# Side-chain changes in a minibinder against an IPExxxVDY family protein

The target, an IPExxxVDY family protein from Cytophagales (possibly a single domain of it): MHTSITQMQYNAAEKTFEVSLRVFTDDFEEALTKENNNQRVRLSDKDANGPLVERYLRKHFGLTNPSRQRKPFRYIGKEQEVDATWIYIEIPYAESVQGSTLQQSLLMEVFDDQINLVNVAYLAEKKTVLFRKNSPQQVLNW

The starting design, an 83-residue minibinder: GIYPSREAFYPEGFEPFSYEELKKMSPEEILERIKEIVEKYGTEELAEEFKKGNAEAVVAFLAMNGFIPRKEFPLLLKVLKKL

The site lay mostly on the target's strands. Binder helix 1 sat by target S20, W86 and Y88, helix 4 by K127 and T128, and helices 5 and 6 by M1, T3, F24 and their neighbors.

Every structure and outcome here was computed, and none rests on a binding measurement. Each step was made on the best design so far, called the baseline.

## Step 1: A47->V/N65->H

According to the prediction, the A47->V/N65->H variant bound the target better than the starting design. Position 47, in helix 4, had no steady target contact with either residue. In helix 5, N65 had grazed target I5 and Q7, whereas H65 made no lasting contact, and binder M64 lost several of its own. The contacts did not explain the gain. Both changes entered the baseline.

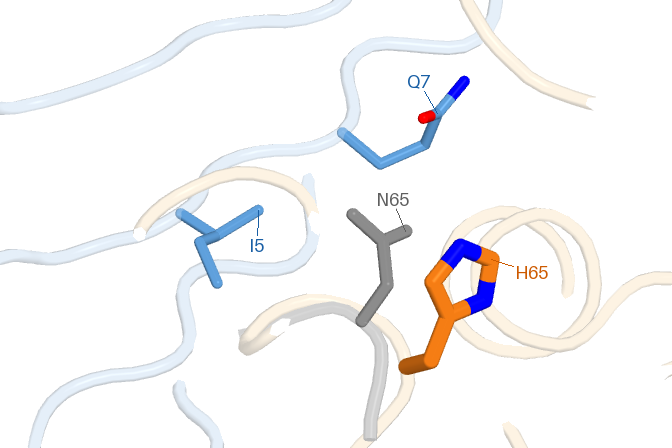
N65->H beside target I5 and Q7, with the old side chain in gray, the new one in orange and target residues in blue. These views use one predicted model apiece and draw its polar contacts as dashes; only those that persist from model to model count as bonds in the text.

## Step 2: S5->H/R70->K

Think of S5->H/R70->K as a large downgrade to predicted binding. In helix 1, S5 had hydrogen-bonded to target E18 and S20. H5 made no steady contact, and binder R6 lost its bond to target Y88. In helix 6, K70 kept arginine's packing on target F24 and salt bridges to D26 and D27. A bulky ring at position 5 was the likelier culprit, though it was not tested alone. The pair was discarded.

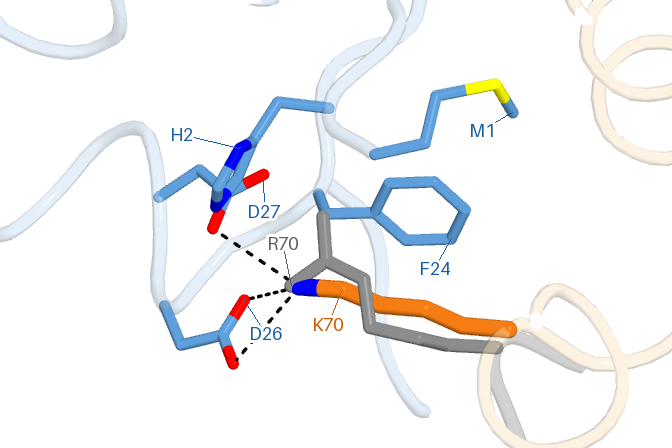
R70->K with target M1, H2, F24, D26 and D27.

## Step 3: F61->W

F61->W probably left the binder holding the target about as tightly, as modelled. This helix 5 residue only brushed target L117, and the larger indole added just a glancing contact with N119. Extra aromatic surface seemed to offer little when it did not pack closely. The baseline kept F61.

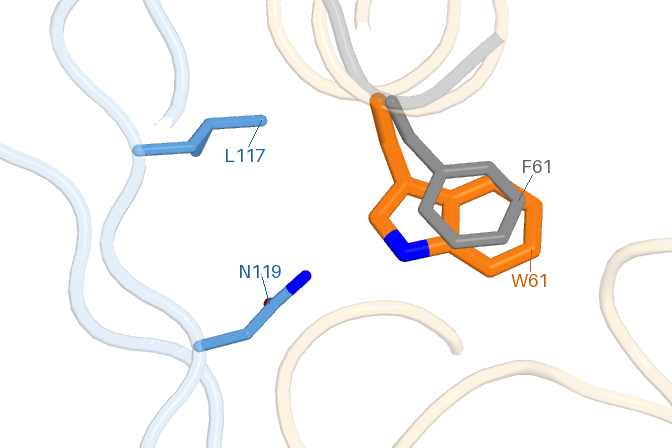
F61->W near target L117 and N119.

## Step 4: E45->V

According to the prediction, the E45->V variant bound far worse than the baseline. From helix 4, E45 had lain against target K127 and T128 and hydrogen-bonded to the T128 backbone. With valine, the complex could not be modelled reliably. A short, branched hydrocarbon cannot accept that bond, which may account for the loss. E45 stayed.

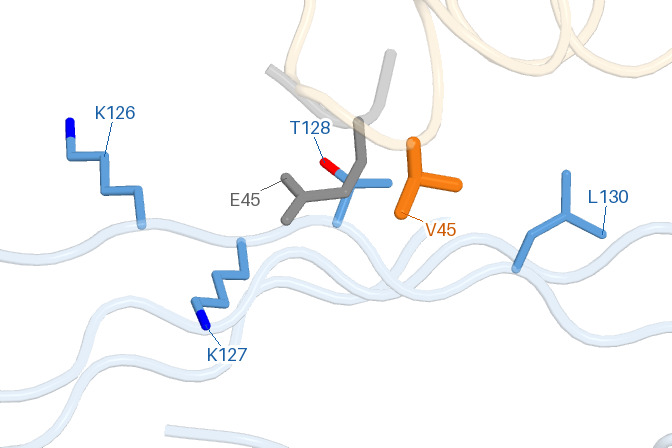
E45->V with target K126, K127, T128 and L130.

## Step 5: N54->L/F61->L

N54->L/F61->L amounted to a large downgrade in computed binding. Loop residue N54 had hydrogen-bonded to target R132, while F61 had only skimmed target L117. The variant had no dependable placement on the target. Leucine cannot replace an amide as a partner for arginine, a plausible cause, although the change at 61 may have contributed. Neither was kept.

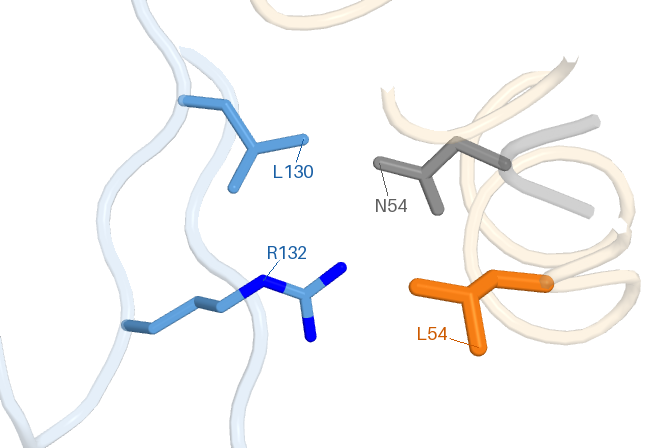
N54->L beside target L130 and R132.

## Step 6: R6->G/A63->T

R6->G/A63->T probably loosened the binder's hold, going by the prediction. R6, in helix 1, had formed salt bridges with target E79 and E81, packed on W86 and hydrogen-bonded to Y88 and S20. Glycine left only faint contacts. In helix 5, T63 kept the backbone bond to target R22 and added packing on F24, and binder M64 regained two contacts. These additions apparently could not offset the missing arginine, and the baseline stood.

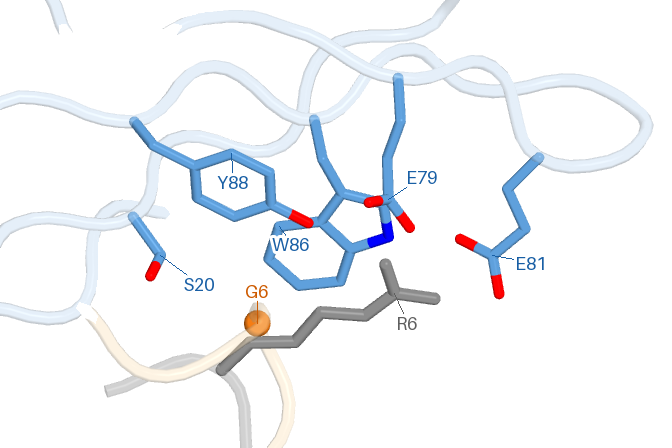
R6->G with target S20, E79, E81, W86 and Y88.

## Step 7: S5->K/M64->K

The prediction had the S5->K/M64->K variant binding far worse than the baseline. S5 had nestled against target Q7, E18 and S20, and M64, in helix 5, had packed on target I5. No convincing bound structure emerged with the lysines. One may have crowded a close approach, and the other put a charge near hydrophobic I5 and positive R22 of the target. Either could have been responsible, and both were dropped.

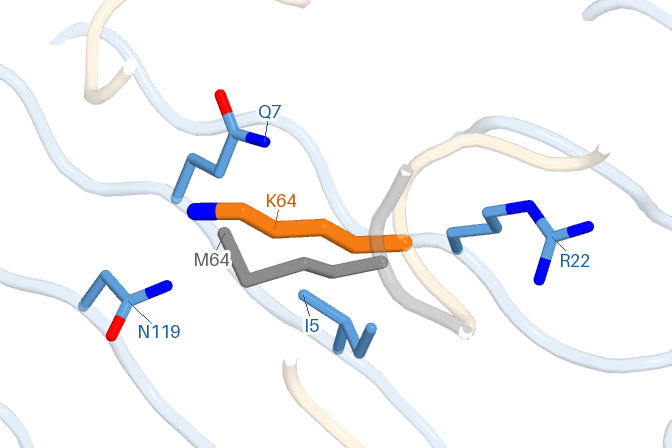
M64->K with target I5, Q7, R22 and N119.

## Step 8: E45->A/A60->G

Think of E45->A/A60->G as a severe downgrade to modelled binding. Alanine at 45 could not hydrogen-bond to the target T128 backbone. Glycine at 60 removed a methyl group that had packed on target T3 and L117, and may also have destabilized helix 5. The binder's position became uncertain, as in step 4, so the separate cost of G60 remained unknown. The baseline was unchanged.

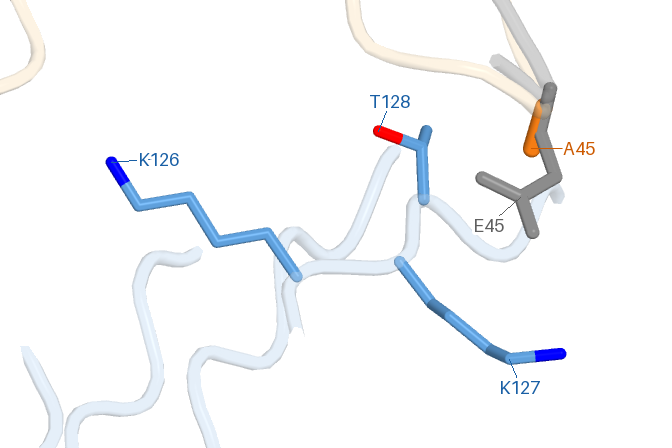
E45->A beside target K126, K127 and T128.

## Step 9: E56->D

E56->D probably left the binder less tightly bound, by the computed comparison. In helix 5, E56 had packed on target M1 and I115. Aspartate, one methylene shorter, kept I115 and gained a salt bridge with target R132, but lost M1. The new ion pair seemingly did not make up for the shorter reach. E56 was retained.

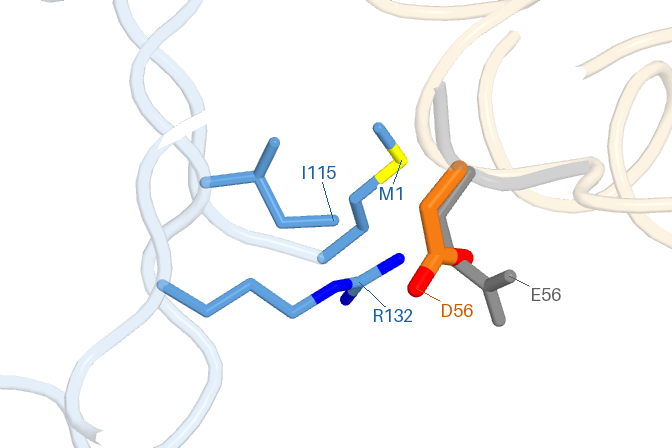
E56->D with target M1, I115 and R132.

## Step 10: E56->S/R70->H

According to the prediction, the E56->S/R70->H variant bound far worse than the baseline, and no trustworthy complex was obtained. Serine lacked both the charge of E56 and its reach toward target M1 and I115. Histidine, shorter than arginine and mostly neutral, was a poor candidate for the salt bridges to target D26 and D27. The two effects could not be separated, and the pair was set aside.

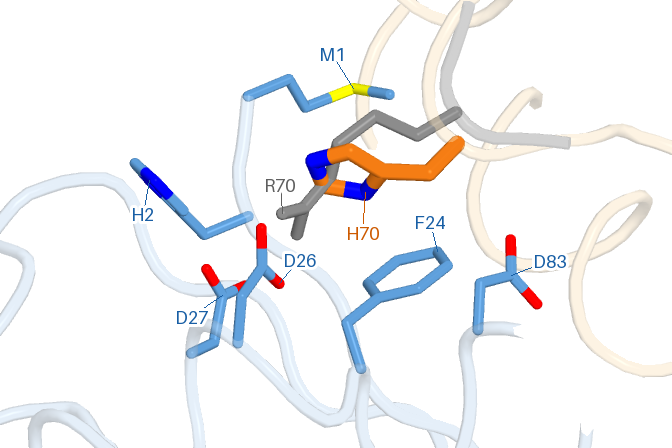
R70->H with target M1, H2, F24, D26, D27 and D83.

## Step 11: S5->G/F73->M

S5->G/F73->M counted as an upgrade to predicted binding. G5 gave up serine's hydrogen bonds and only grazed target Q7 and S20. In helix 6, M73 kept the packing on target M1 and F24 but lost T3. Other binder residues gained: F9 packed on target S20, Y10 hydrogen-bonded to E81, and M64 reached T3. Smaller or more flexible side chains may have let their neighbors settle closer, though neither change could be credited alone. Both joined the baseline.

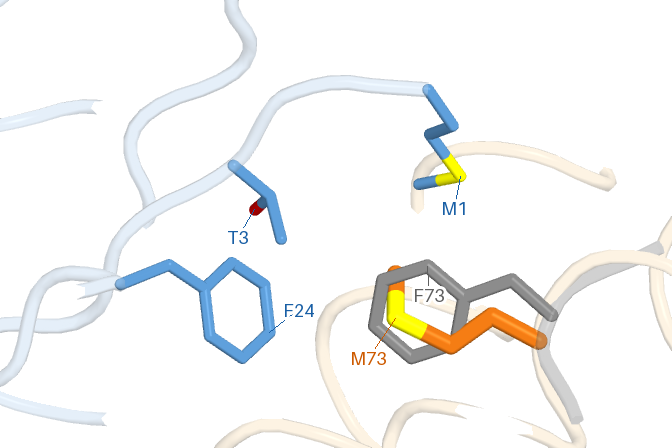
F73->M beside target M1, T3 and F24.

## Step 12: E56->V

In the model, E56->V probably left the binder far less tightly bound. Valine still packed on target M1 and I115, but binder N54 lost its hydrogen bond to target R132. Packing alone was evidently not enough at 56. The long, acidic glutamate may also have helped hold R132 in place, and it stayed.

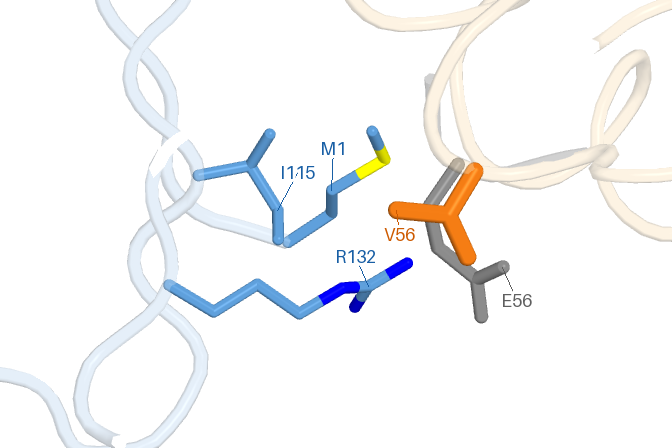
E56->V with target M1, I115 and R132.

## Step 13: L46->M

According to the prediction, the L46->M variant bound better than the baseline. L46, in helix 4, had made no steady contact, whereas methionine packed on target T128. Its longer, unbranched side chain presumably spanned a gap that leucine could not, right beside the hydrogen bond from binder E45. M46 was carried forward.

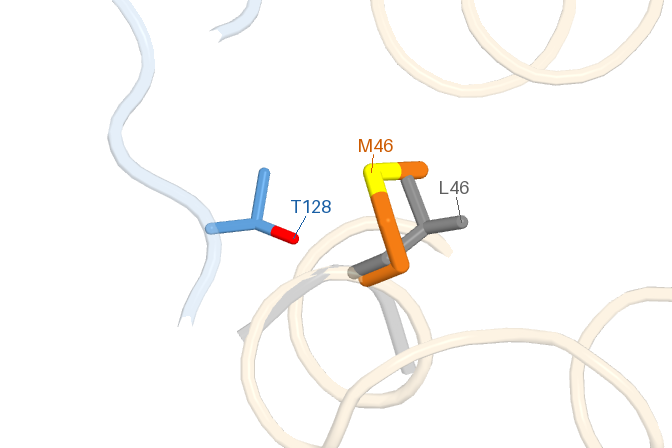
L46->M next to target T128.

## Step 14: E56->W/H65->N

Think of E56->W/H65->N as a large downgrade to expected binding. Tryptophan preserved the packing on target M1 and I115 but, like valine, carried no charge. In this baseline, H65 packed on target I5 and hydrogen-bonded to N119, and asparagine only brushed them. Binder R6, F9 and Y10 also lost a contact each. Both changes may have contributed, and neither was adopted.

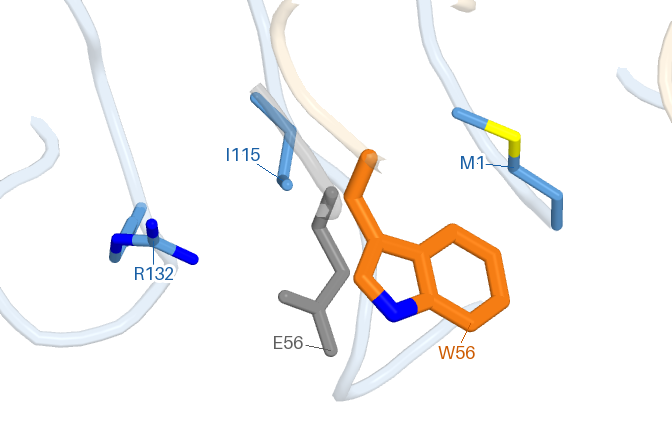
E56->W with target M1, I115 and R132.

## Step 15: Y3->K/H65->D

Y3->K/H65->D probably weakened binding, as computed. Loop residue Y3 had packed on target I76 and Y88 and hydrogen-bonded to E90. Lysine kept Y88 but traded the others for a salt bridge with target E79. D65 lost histidine's contacts with target I5 and N119. The binder shifted, its F9 leaving target I5 and S20 for K126, which suggested that one or both rings had helped position it. The baseline stood.

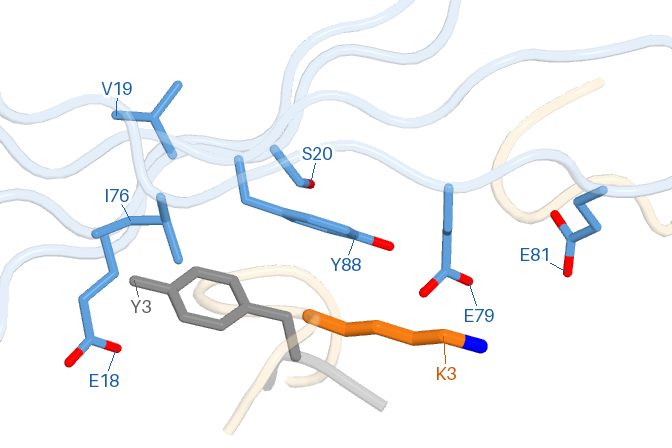
Y3->K with target E18, V19, S20, I76, E79, E81 and Y88.

## Step 16: R6->E/M73->E

The R6->E/M73->E variant was predicted to bind far worse than the baseline, with no reliable bound arrangement. R6 had paired with target E79 and E81, so a glutamate there would likely be repelled. M73 had rested on target M1 and F24, a nonpolar surface ill suited to a carboxylate. Either mismatch might have sufficed, and both changes were rejected.

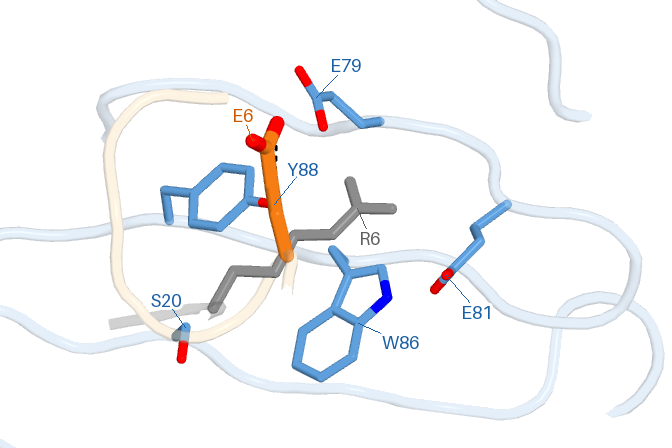
R6->E with target S20, E79, E81, W86 and Y88.

## Step 17: E45->Q/V59->I

Think of E45->Q/V59->I as neutral for predicted binding. Q45 reproduced glutamate's packing on target K127 and T128 and its bond to the T128 backbone. In helix 5, I59 packed on target M1 as valine had, while binder L77 lost its contact with M1. Taken with the valine and alanine results, this suggested that position 45 needed reach and hydrogen bonding more than charge. The baseline kept E45 and V59.

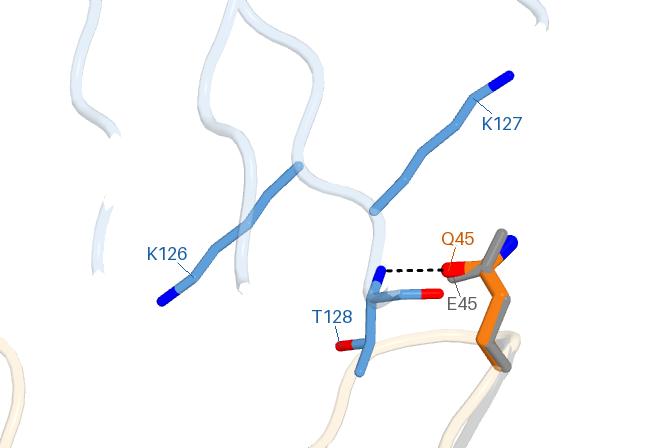
E45->Q beside target K126, K127 and T128.

## Step 18: P27->D/E72->M

P27->D/E72->M probably left the binder more tightly bound, according to the model. Neither position 27, in helix 3, nor position 72, in helix 6, touched the target steadily before or after. The contacts offered no explanation, though an effect on the binder's own fold was possible. Both changes were kept.

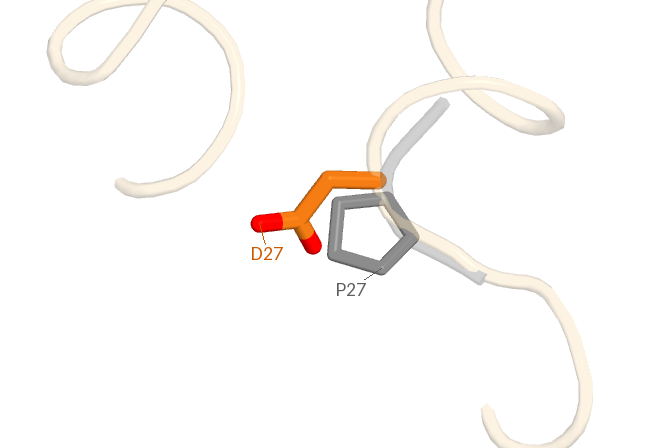
P27->D, with no target residue close enough to be drawn.

## The resulting design

The best design came from step 18 and carried S5->G/P27->D/L46->M/A47->V/N65->H/E72->M/F73->M. It was predicted to bind far better than the starting design, with a confidently modelled interface.

Its sequence: GIYPGREAFYPEGFEPFSYEELKKMSDEEILERIKEIVEKYGTEEMVEEFKKGNAEAVVAFLAMHGFIPRKMMPLLLKVLKKL

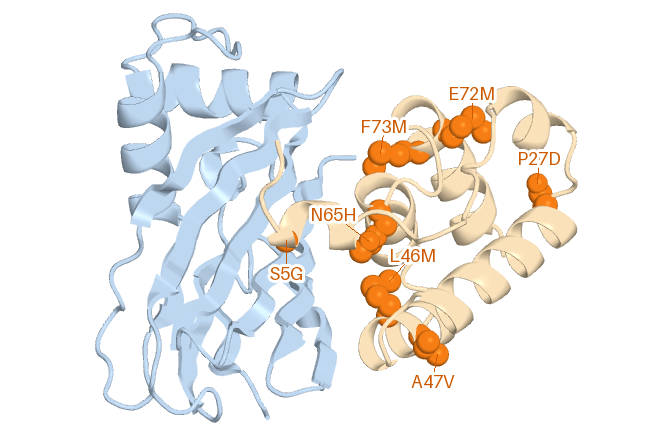
The final complex, with the target in pale blue, the binder in pale orange and side chains that differ from the start as orange spheres.

## What this target wants from a binder

The predictions favored a hydrophobic center, with binder V59, A60, M64, M73 and L77 covering target M1, T3, I5, F24 and L117. Binder Y3, F9 and Y10 laid aromatic rings against the strands around target W86 and Y88, and M46 added packing on T128.

Around this center, they favored well-matched polar partners: arginine at binder 6 for target E79, a long positive side chain at 70 for D26 and D27, asparagine at 54 for R132, and histidine at 65 for N119. Position 45 suited glutamate or glutamine, able to reach the target T128 backbone. Position 56 did best with glutamate, combining length and negative charge, and position 5 with a very small residue.

The predictions disfavored short nonpolar residues at binder 45 and every replacement tried at 56. On the less certain evidence of paired changes, they also argued against bulk at 5, loss of the positive charge at 6 or 70, and charges at 64 or 73. A new salt bridge was no assurance of better predicted binding when it came at the expense of existing packing.